This handout follows a minibinder, a small designed protein of 91 residues, aimed at a bacterial DUF5615 domain-containing protein. Every structure and every outcome below is computed; nothing has been measured. Each round changes the best design so far, and only a variant predicted to bind better replaces it.

Target sequence: MKILIDMNLSPDWVAVFGRYNITAVHWSTVGDTREKDSVIMEWARTNGYIVFTHDLDFGSLLAATGANTPSVIQVRTQDILPSSIENIVISALNQFESSLFSGALLTVDKAQSRVRILPIKRG
Starting design: MSIEEKKRRIVELFDRIQDVMTDPPEDDEDMLARLRYEIKKKKLTAELAREIYDTLKRYYDRVPGHSPEMIRLFEELFRVLRELIEALAAQ

The two are predicted to dock like this:
């Protein structure tokens, strides 16, 4: 499992995922910090990364394009500090691991996580 | 507000609406996500913005029992969308 961390989440997540033997890179070490979402998504798809983000932009892109990959994990909790949400993020990754490998949009919320299998269809 | 500021406000309202929704049908979630994407497009036309408005209006009218917060969010969303449509039509 390889995770690409979007600019809107802390680079500290790299070390957090590392403690669970999950490879992660923060976009700031990969490309232009002002890069378009479509370019970030294509990079993730071609390099086999799951996108980890705090906003709904990537999920909207998946819905509009009907793409099968990359998988996206969107965090919709009020507090996004790793120290506050590490356990619910890791729990959600473990619960939906097979879906994330095959193509999914995972939404992580404090109450519960929910998953959509890609592609997202219907207009 | 400029056209780009109107778009940003509309996206913020979409995000608030999606966060307030409880257990929405997948089709409704997908519709909102797709319309949110269309609003951000650089080549958004007044005609497309009107189609987005009409789609949202049909959704809003079809779903019964909106909470007070949801009513407030949709009323603001419709207001900013009307302003955006007018601004795009004036270009």

The starting design is modelled with two helices against the target, and helix 2 makes most of the contacts. Its acids face target arginines: Asp19 pairs with Arg76, Glu29 with Arg114, and Glu26 and Asp30 with Arg116. Its bases Arg36 and Lys40 pair with the target's Asp57. Between these charges, binder Tyr37 rests against target Ser60, Leu61 and Ala64, Ala33 hydrogen-bonds to Ser60 through its backbone, and Arg34 reaches Arg122 and Gly123. On helix 1, Asp15 and Gln18 touch target Leu56.

Round 1: four acids on two helices

Where does the Asp19→Asn/Glu26→Phe/Glu29→Asn/Asp30→Asn variant stand relative to the best design so far?

Result: Far behind it, by prediction, so the best design stays as it was. The four original acids form salt bridges with target Arg76, Arg114 and Arg116. None of the replacements has a reliably modelled contact. The likely reason is charge: neutral side chains cannot form salt bridges with arginines. The round cannot say which mutation costs most.

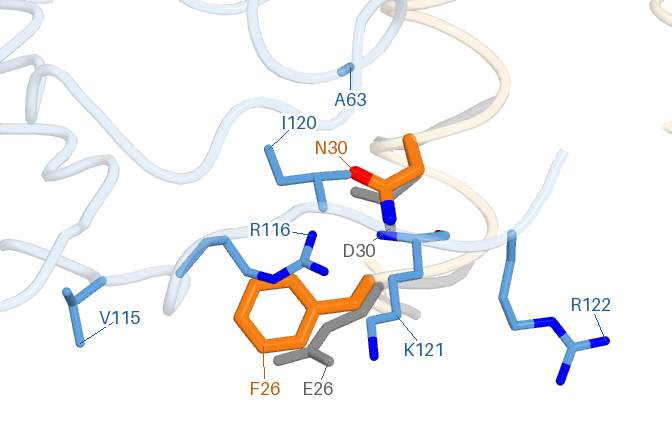
Binder mutations Asp30→Asn and Glu26→Phe, laid onto the earlier design's pose near target Arg116, Ile120 and Lys121, with old side chains gray, new ones orange and target residues blue. Throughout, dashed lines are the polar contacts of just the one model drawn; the text follows the consensus of the predictions, so the two can differ.

Round 2: one residue on each helix

Would the binder bind better or worse after Gln18→Phe/Glu26→Asp?

Result: Worse, according to the prediction, and neither mutation is kept. Gln18, on helix 1, touches target Leu56, while Glu26, at the start of helix 2, pairs with Arg116. The new contacts are not modelled with confidence. Aspartate keeps the negative charge and phenylalanine could suit a leucine, so the contacts do not explain this result.

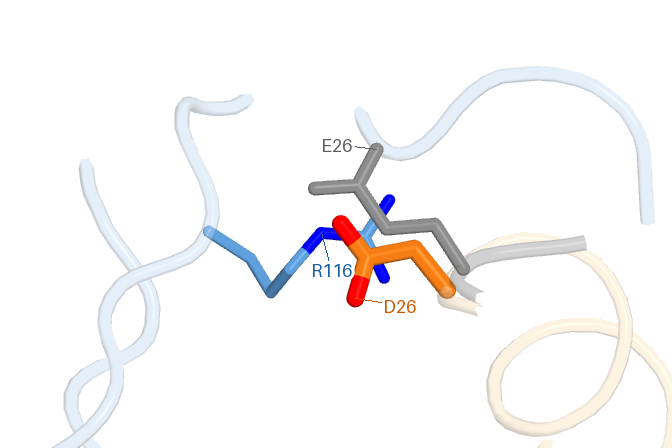
Binder mutation Glu26→Asp beside target Arg116.

Round 3: the middle of helix 2

Does Asp27→Ser/Arg36→Phe/Tyr37→Ile do anything to binding?

Result: Yes, it is predicted to weaken it greatly, and the best design so far is unchanged. Arg36 pairs with target Asp57 and lies against Leu56; Tyr37 covers Ser60, Leu61 and Ala64; Asp27 has only a slight contact with Arg122. The variant's own contacts are uncertain. One plausible cause is that phenylalanine has no charge to offer Asp57, though the mutations were not separated.

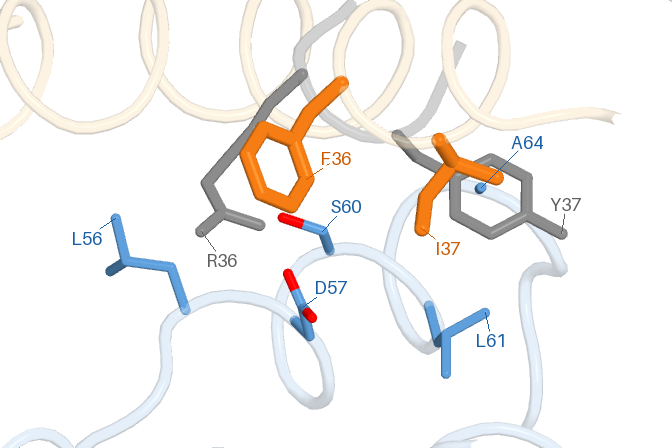
Binder mutations Tyr37→Ile and Arg36→Phe near target Leu56, Asp57, Ser60, Leu61 and Ala64.

Round 4: charged positions again

How does the Asp19→Gly/Glu26→Lys/Arg36→His variant compare with the best design so far?

Result: It is predicted to fall far behind and is set aside. Asp19 and Glu26 pair with target Arg76 and Arg116, and Arg36 pairs with Asp57. No replacement contact can be trusted. Lysine at 26 probably repels Arg116, since both are positive, but the other two mutations may contribute as much.

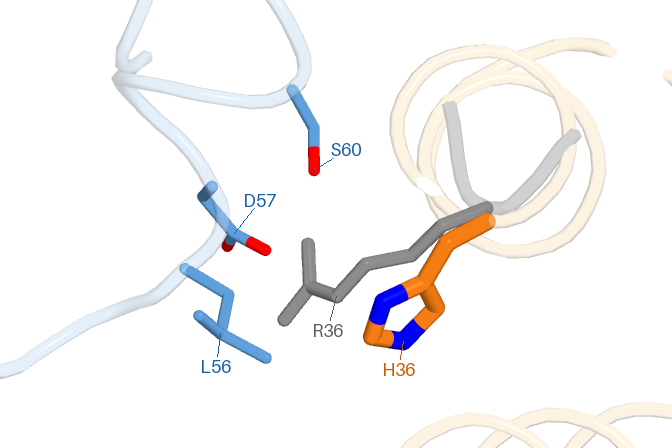
Binder mutation Arg36→His near target Leu56, Asp57 and Ser60.

Round 5: Asp15, Ala33 and Arg34

Is binding better or worse after Asp15→Trp/Ala33→Ser/Arg34→Tyr?

Result: Much worse, the model suggests, so nothing is carried forward. Asp15 touches target Leu56 from helix 1. On helix 2, Ala33 hydrogen-bonds to Ser60 through its backbone, and the Arg34 side chain hydrogen-bonds to the backbone of Arg122. The new side chains have no dependable placement. Tryptophan is far bulkier than aspartate and may fit poorly, but that is only one possibility among three mutations.

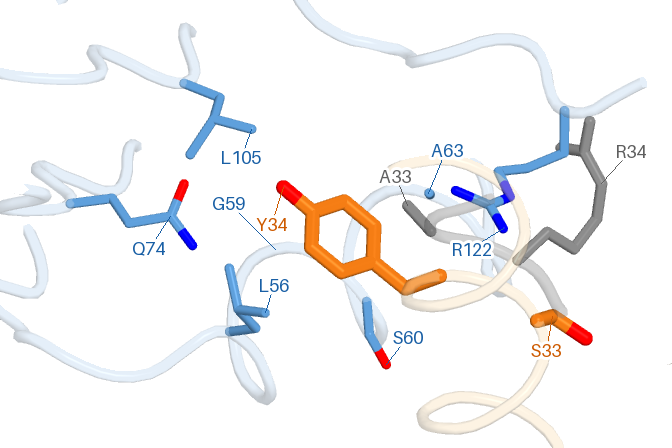
Binder mutations Arg34→Tyr and Ala33→Ser near target Leu56, Ser60, Ala63 and Arg122.

Round 6: three charges on helix 2

Does Glu29→Lys/Arg34→Met/Arg36→Tyr change binding at all?

Result: Yes, the prediction is a large loss, and the best design so far remains. Glu29 pairs with target Arg114, Arg34 reaches Arg122 and Gly123, and Arg36 pairs with Asp57. The contacts that follow are unclear. Lysine at 29 would set positive against positive at Arg114, a likely but unproven part of the penalty.

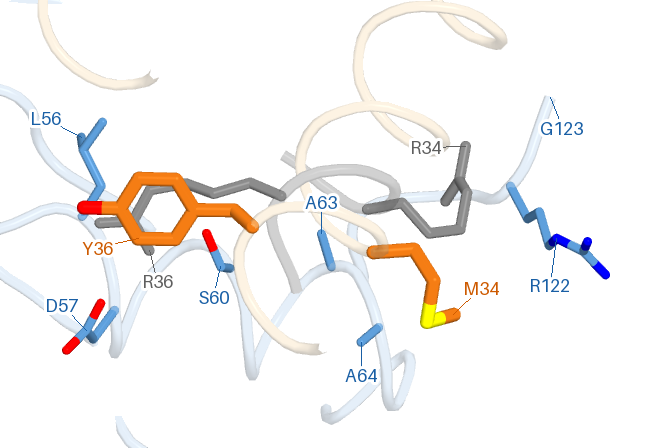
Binder mutations Arg36→Tyr and Arg34→Met near target Asp57, Ser60, Ala63, Arg122 and Gly123.

Round 7: the loop and the start of helix 2

Where does the Thr22→Glu/Glu26→Asp variant stand against the best design so far?

Result: About level with it, as predicted, so neither mutation is carried forward. Residue 22, in the loop between the helices, has no steady contact before or after. Asp26 keeps the salt bridge to target Arg116 and adds a hydrogen bond from its backbone, while Arg34 gains one to the backbone of Lys121. Keeping the negative charge at 26 probably accounts for the small change.

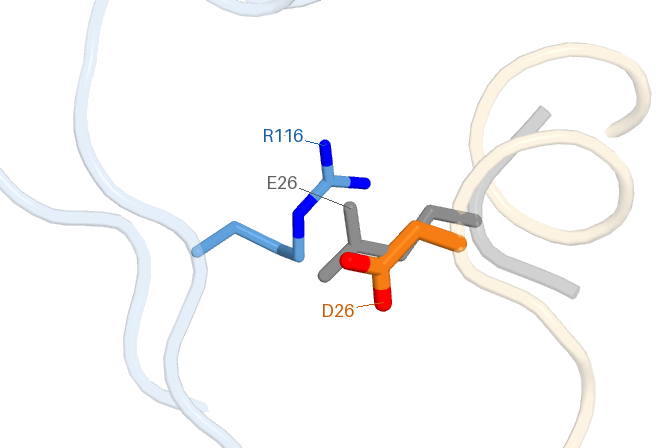
Binder mutation Glu26→Asp beside target Arg116.

Round 8: Gln18, Asp23 and Ala33

Would Gln18→Val/Asp23→Val/Ala33→Gln make the binder better or worse?

Result: Worse, by prediction, and the variant is dropped. Gln18 touches target Leu56, loop residue Asp23 only grazes Gln112, and Ala33 sits by Ser60. The variant's contacts are not resolved. Glutamine at 33 is larger and more polar than alanine, which may suit this spot badly, but the round does not isolate it.

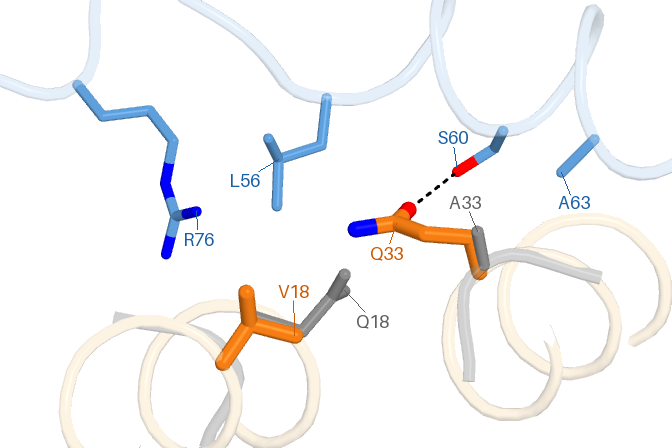
Binder mutations Ala33→Gln and Gln18→Val near target Leu56, Ser60, Ala63 and Arg76.

Round 9: Asp30, Arg34 and Arg36

Does Asp30→Ile/Arg34→Glu/Arg36→Met affect binding?

Result: Yes, it is expected to weaken it severely, and the best design so far holds its place. Asp30 pairs with target Arg116 and touches Ile120, Arg34 reaches Arg122 and Gly123, and Arg36 pairs with Asp57. Nothing replaces these contacts with confidence. Isoleucine and methionine carry no charge, so losing the two salt bridges is a reasonable explanation.

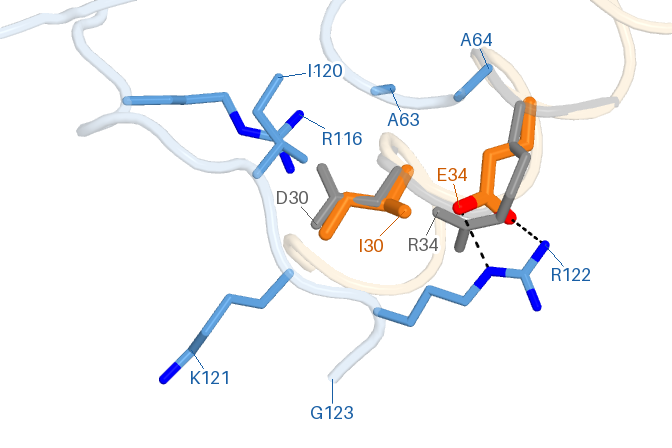
Binder mutations Arg34→Glu and Asp30→Ile near target Arg116, Ile120, Arg122 and Gly123.

Round 10: Glu26, Ala33 and Lys42

How does the Glu26→Asp/Ala33→Leu/Lys42→Gly variant rank against the best design so far?

Result: Far ahead, by prediction, and all three mutations are carried forward. Leu33 keeps the backbone hydrogen bond to target Ser60 and now also packs against Gly59, Ser60 and Ala63. Asp26 keeps its pairing with Arg116, and residue 42, in a loop, has no steady contact either way. The added nonpolar surface at 33 is the likeliest source of the gain, though it was not tested alone.

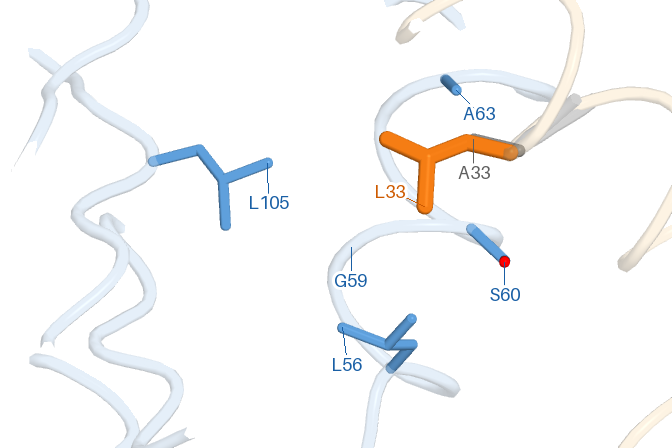
Binder mutation Ala33→Leu near target Leu56, Gly59, Ser60, Ala63 and Leu105.

Round 11: four positions along helix 2

Is the binder better or worse after Asp26→Lys/Leu33→Met/Tyr37→Thr/Lys41→Glu?

Result: Much worse, in the model's view, and none of the four is kept. Asp26 pairs with target Arg116, Leu33 packs by Ser60, Tyr37 covers Ser60, Leu61 and Ala64, and Lys41 has a marginal contact with Asp37. The new contacts are uncertain. Lysine facing Arg116 again suggests repulsion, and threonine is much smaller than tyrosine; either could matter.

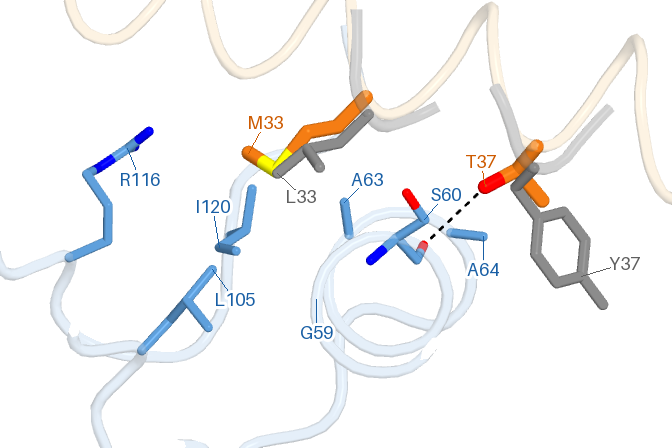
Binder mutations Leu33→Met and Tyr37→Thr near target Gly59, Ser60, Ala63 and Ala64.

Round 12: Lys6 and Glu29

Does Lys6→Leu/Glu29→Leu do anything to binding?

Result: Yes, it is predicted to strengthen it, and both mutations are carried forward. Residue 6, on helix 1, has no steady target contact before or after. At 29, the salt bridge to target Arg114 gives way to packing against the same arginine, and Arg36 loses a hydrogen bond to Ser60. These contacts do not clearly explain the gain.

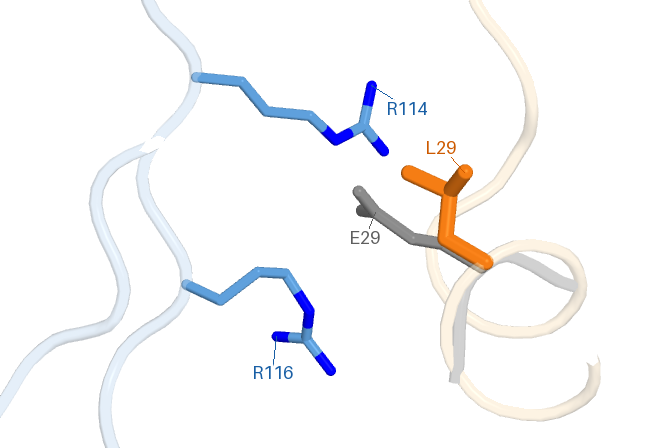
Binder mutation Glu29→Leu near target Arg114 and Arg116.

Round 13: Asp15, Asp30 and Tyr37

Where does the Asp15→Glu/Asp30→Ser/Tyr37→Ile variant stand relative to the best design so far?

Result: Far behind, as computed, so the best design stays as it was. Asp15 touches target Leu56, Asp30 pairs with Arg116, and Tyr37 covers Ser60, Leu61 and Ala64. The variant's contacts cannot be read reliably. Serine has no charge to pair with Arg116, which probably hurts, though the blame may be shared.

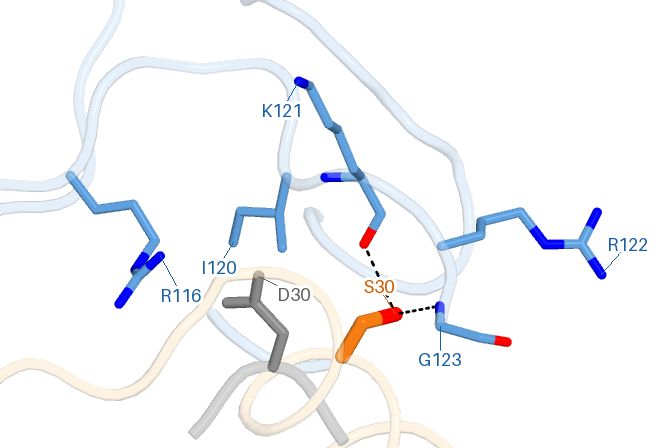
Binder mutation Asp30→Ser near target Arg116, Ile120 and Arg122.

Round 14: Asp23, Leu33 and Arg34

Would binding improve or suffer after Asp23→Asn/Leu33→Phe/Arg34→Lys?

Result: It would suffer badly, according to the prediction, and the mutations are discarded. Here the new contacts are clear. Phe33 keeps Leu33's contacts and adds target Leu56 and Leu105. Lys34, however, only grazes Ala63 and Gly123, without Arg34's hydrogen bond to the backbone of Lys121. Residue 23 stays marginal. The weakened contact at 34 may outweigh the gain at 33, even with the positive charge kept.

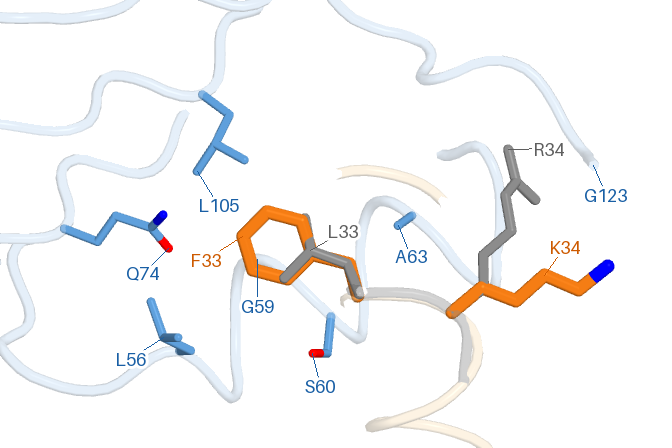
Binder mutations Leu33→Phe and Arg34→Lys near target Leu56, Ser60, Ala63, Leu105 and Gly123.

Round 15: Asp15, Asp30 and Arg34

Does Asp15→Trp/Asp30→Glu/Arg34→Asp alter binding?

Result: Yes, a large weakening is predicted, and the best design so far is untouched. Asp15 touches target Leu56, Asp30 pairs with Arg116, and Arg34 packs on Ala63 and Arg122. No new contact is modelled securely. Glu30 keeps its charge, so the reversed charge at 34 or the bulk at 15 looks the likelier problem.

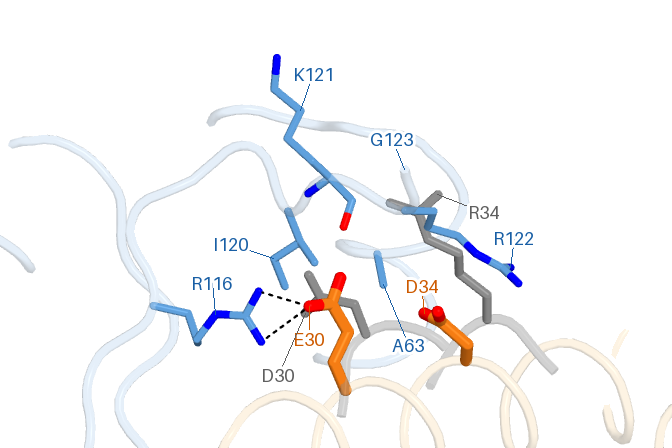
Binder mutations Arg34→Asp and Asp30→Glu near target Ala63, Arg116, Lys121 and Arg122.

Round 16: helix 1, the loop and Leu29

How does the Gln18→Phe/Thr22→Glu/Pro25→Glu/Leu29→Glu variant compare with the best design so far?

Result: It is predicted to be ahead, and all four mutations are carried forward. Phe18 still packs on target Leu56, now with an aromatic ring, and Glu29 restores the salt bridge to Arg114. Glu22 and Glu25, in the loop, have no steady contact. Leu33 and Arg34 both lose their packing on Ala63. Added negative charge near target arginines may help, but the round does not separate the four.

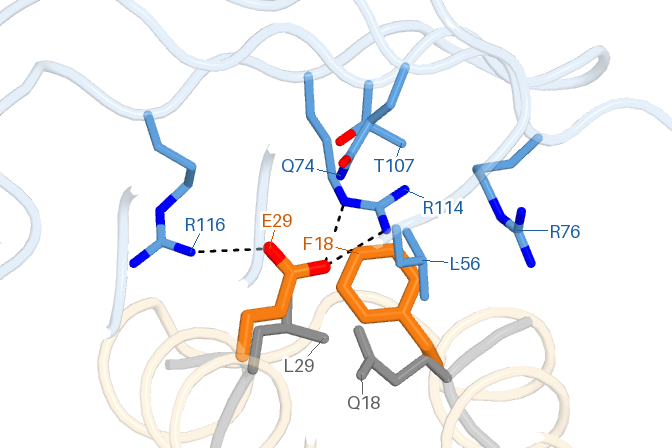
Binder mutations Gln18→Phe and Leu29→Glu near target Leu56, Arg76, Arg114 and Arg116.

This last variant is the overall best, predicted to bind far better than the starting design.

Final design: MSIEELKRRIVELFDRIFDVMEDPEDDDEDMLLRLRYEIKKGKLTAELAREIYDTLKRYYDRVPGHSPEMIRLFEELFRVLRELIEALAAQ

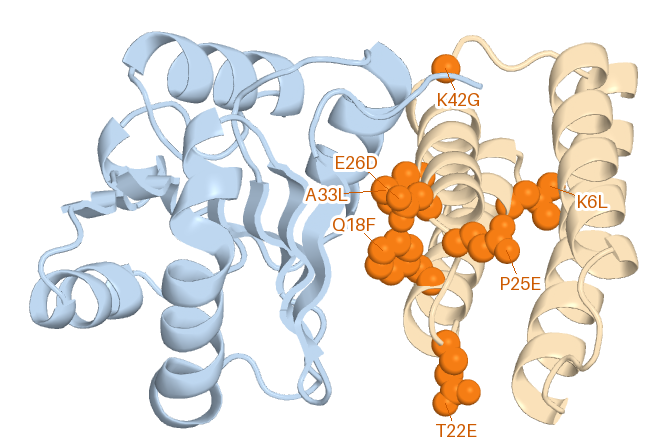
The whole final complex, with the target pale blue, the binder pale orange and the side chains that differ from the start shown as orange spheres.

What this target wants from a binder

The predictions favor acids facing the target's arginines: Asp19 for Arg76, and Asp26 and Asp30 for Arg116. At 26, glutamate and aspartate both serve, while variants with lysine or phenylalanine there fare far worse. Position 29 is more tolerant: glutamate and leucine both appear in improved designs, whereas asparagine and lysine appear only in poor ones.

Near target Asp57, the predictions favor keeping Arg36 and Lys40. Every variant replacing Arg36 falls far behind, always alongside other mutations; Lys40 was never changed. Arg34 also looks worth keeping, since even lysine there came with a large loss.

Between the charges, the favored side chains are nonpolar or aromatic: Leu33 by Gly59 and Ser60, and Tyr37 over Ser60, Leu61 and Ala64. Phe18 against Leu56 appears in both a worse and a better variant, so its value seems to depend on its surroundings. Asp15 is best left alone, although its replacements were never tested singly.

What to avoid, on these predictions, is positive charge facing the arginines, loss of charge near Asp57, and trimming Tyr37. Most mutations came in groups, so these are leanings rather than rules.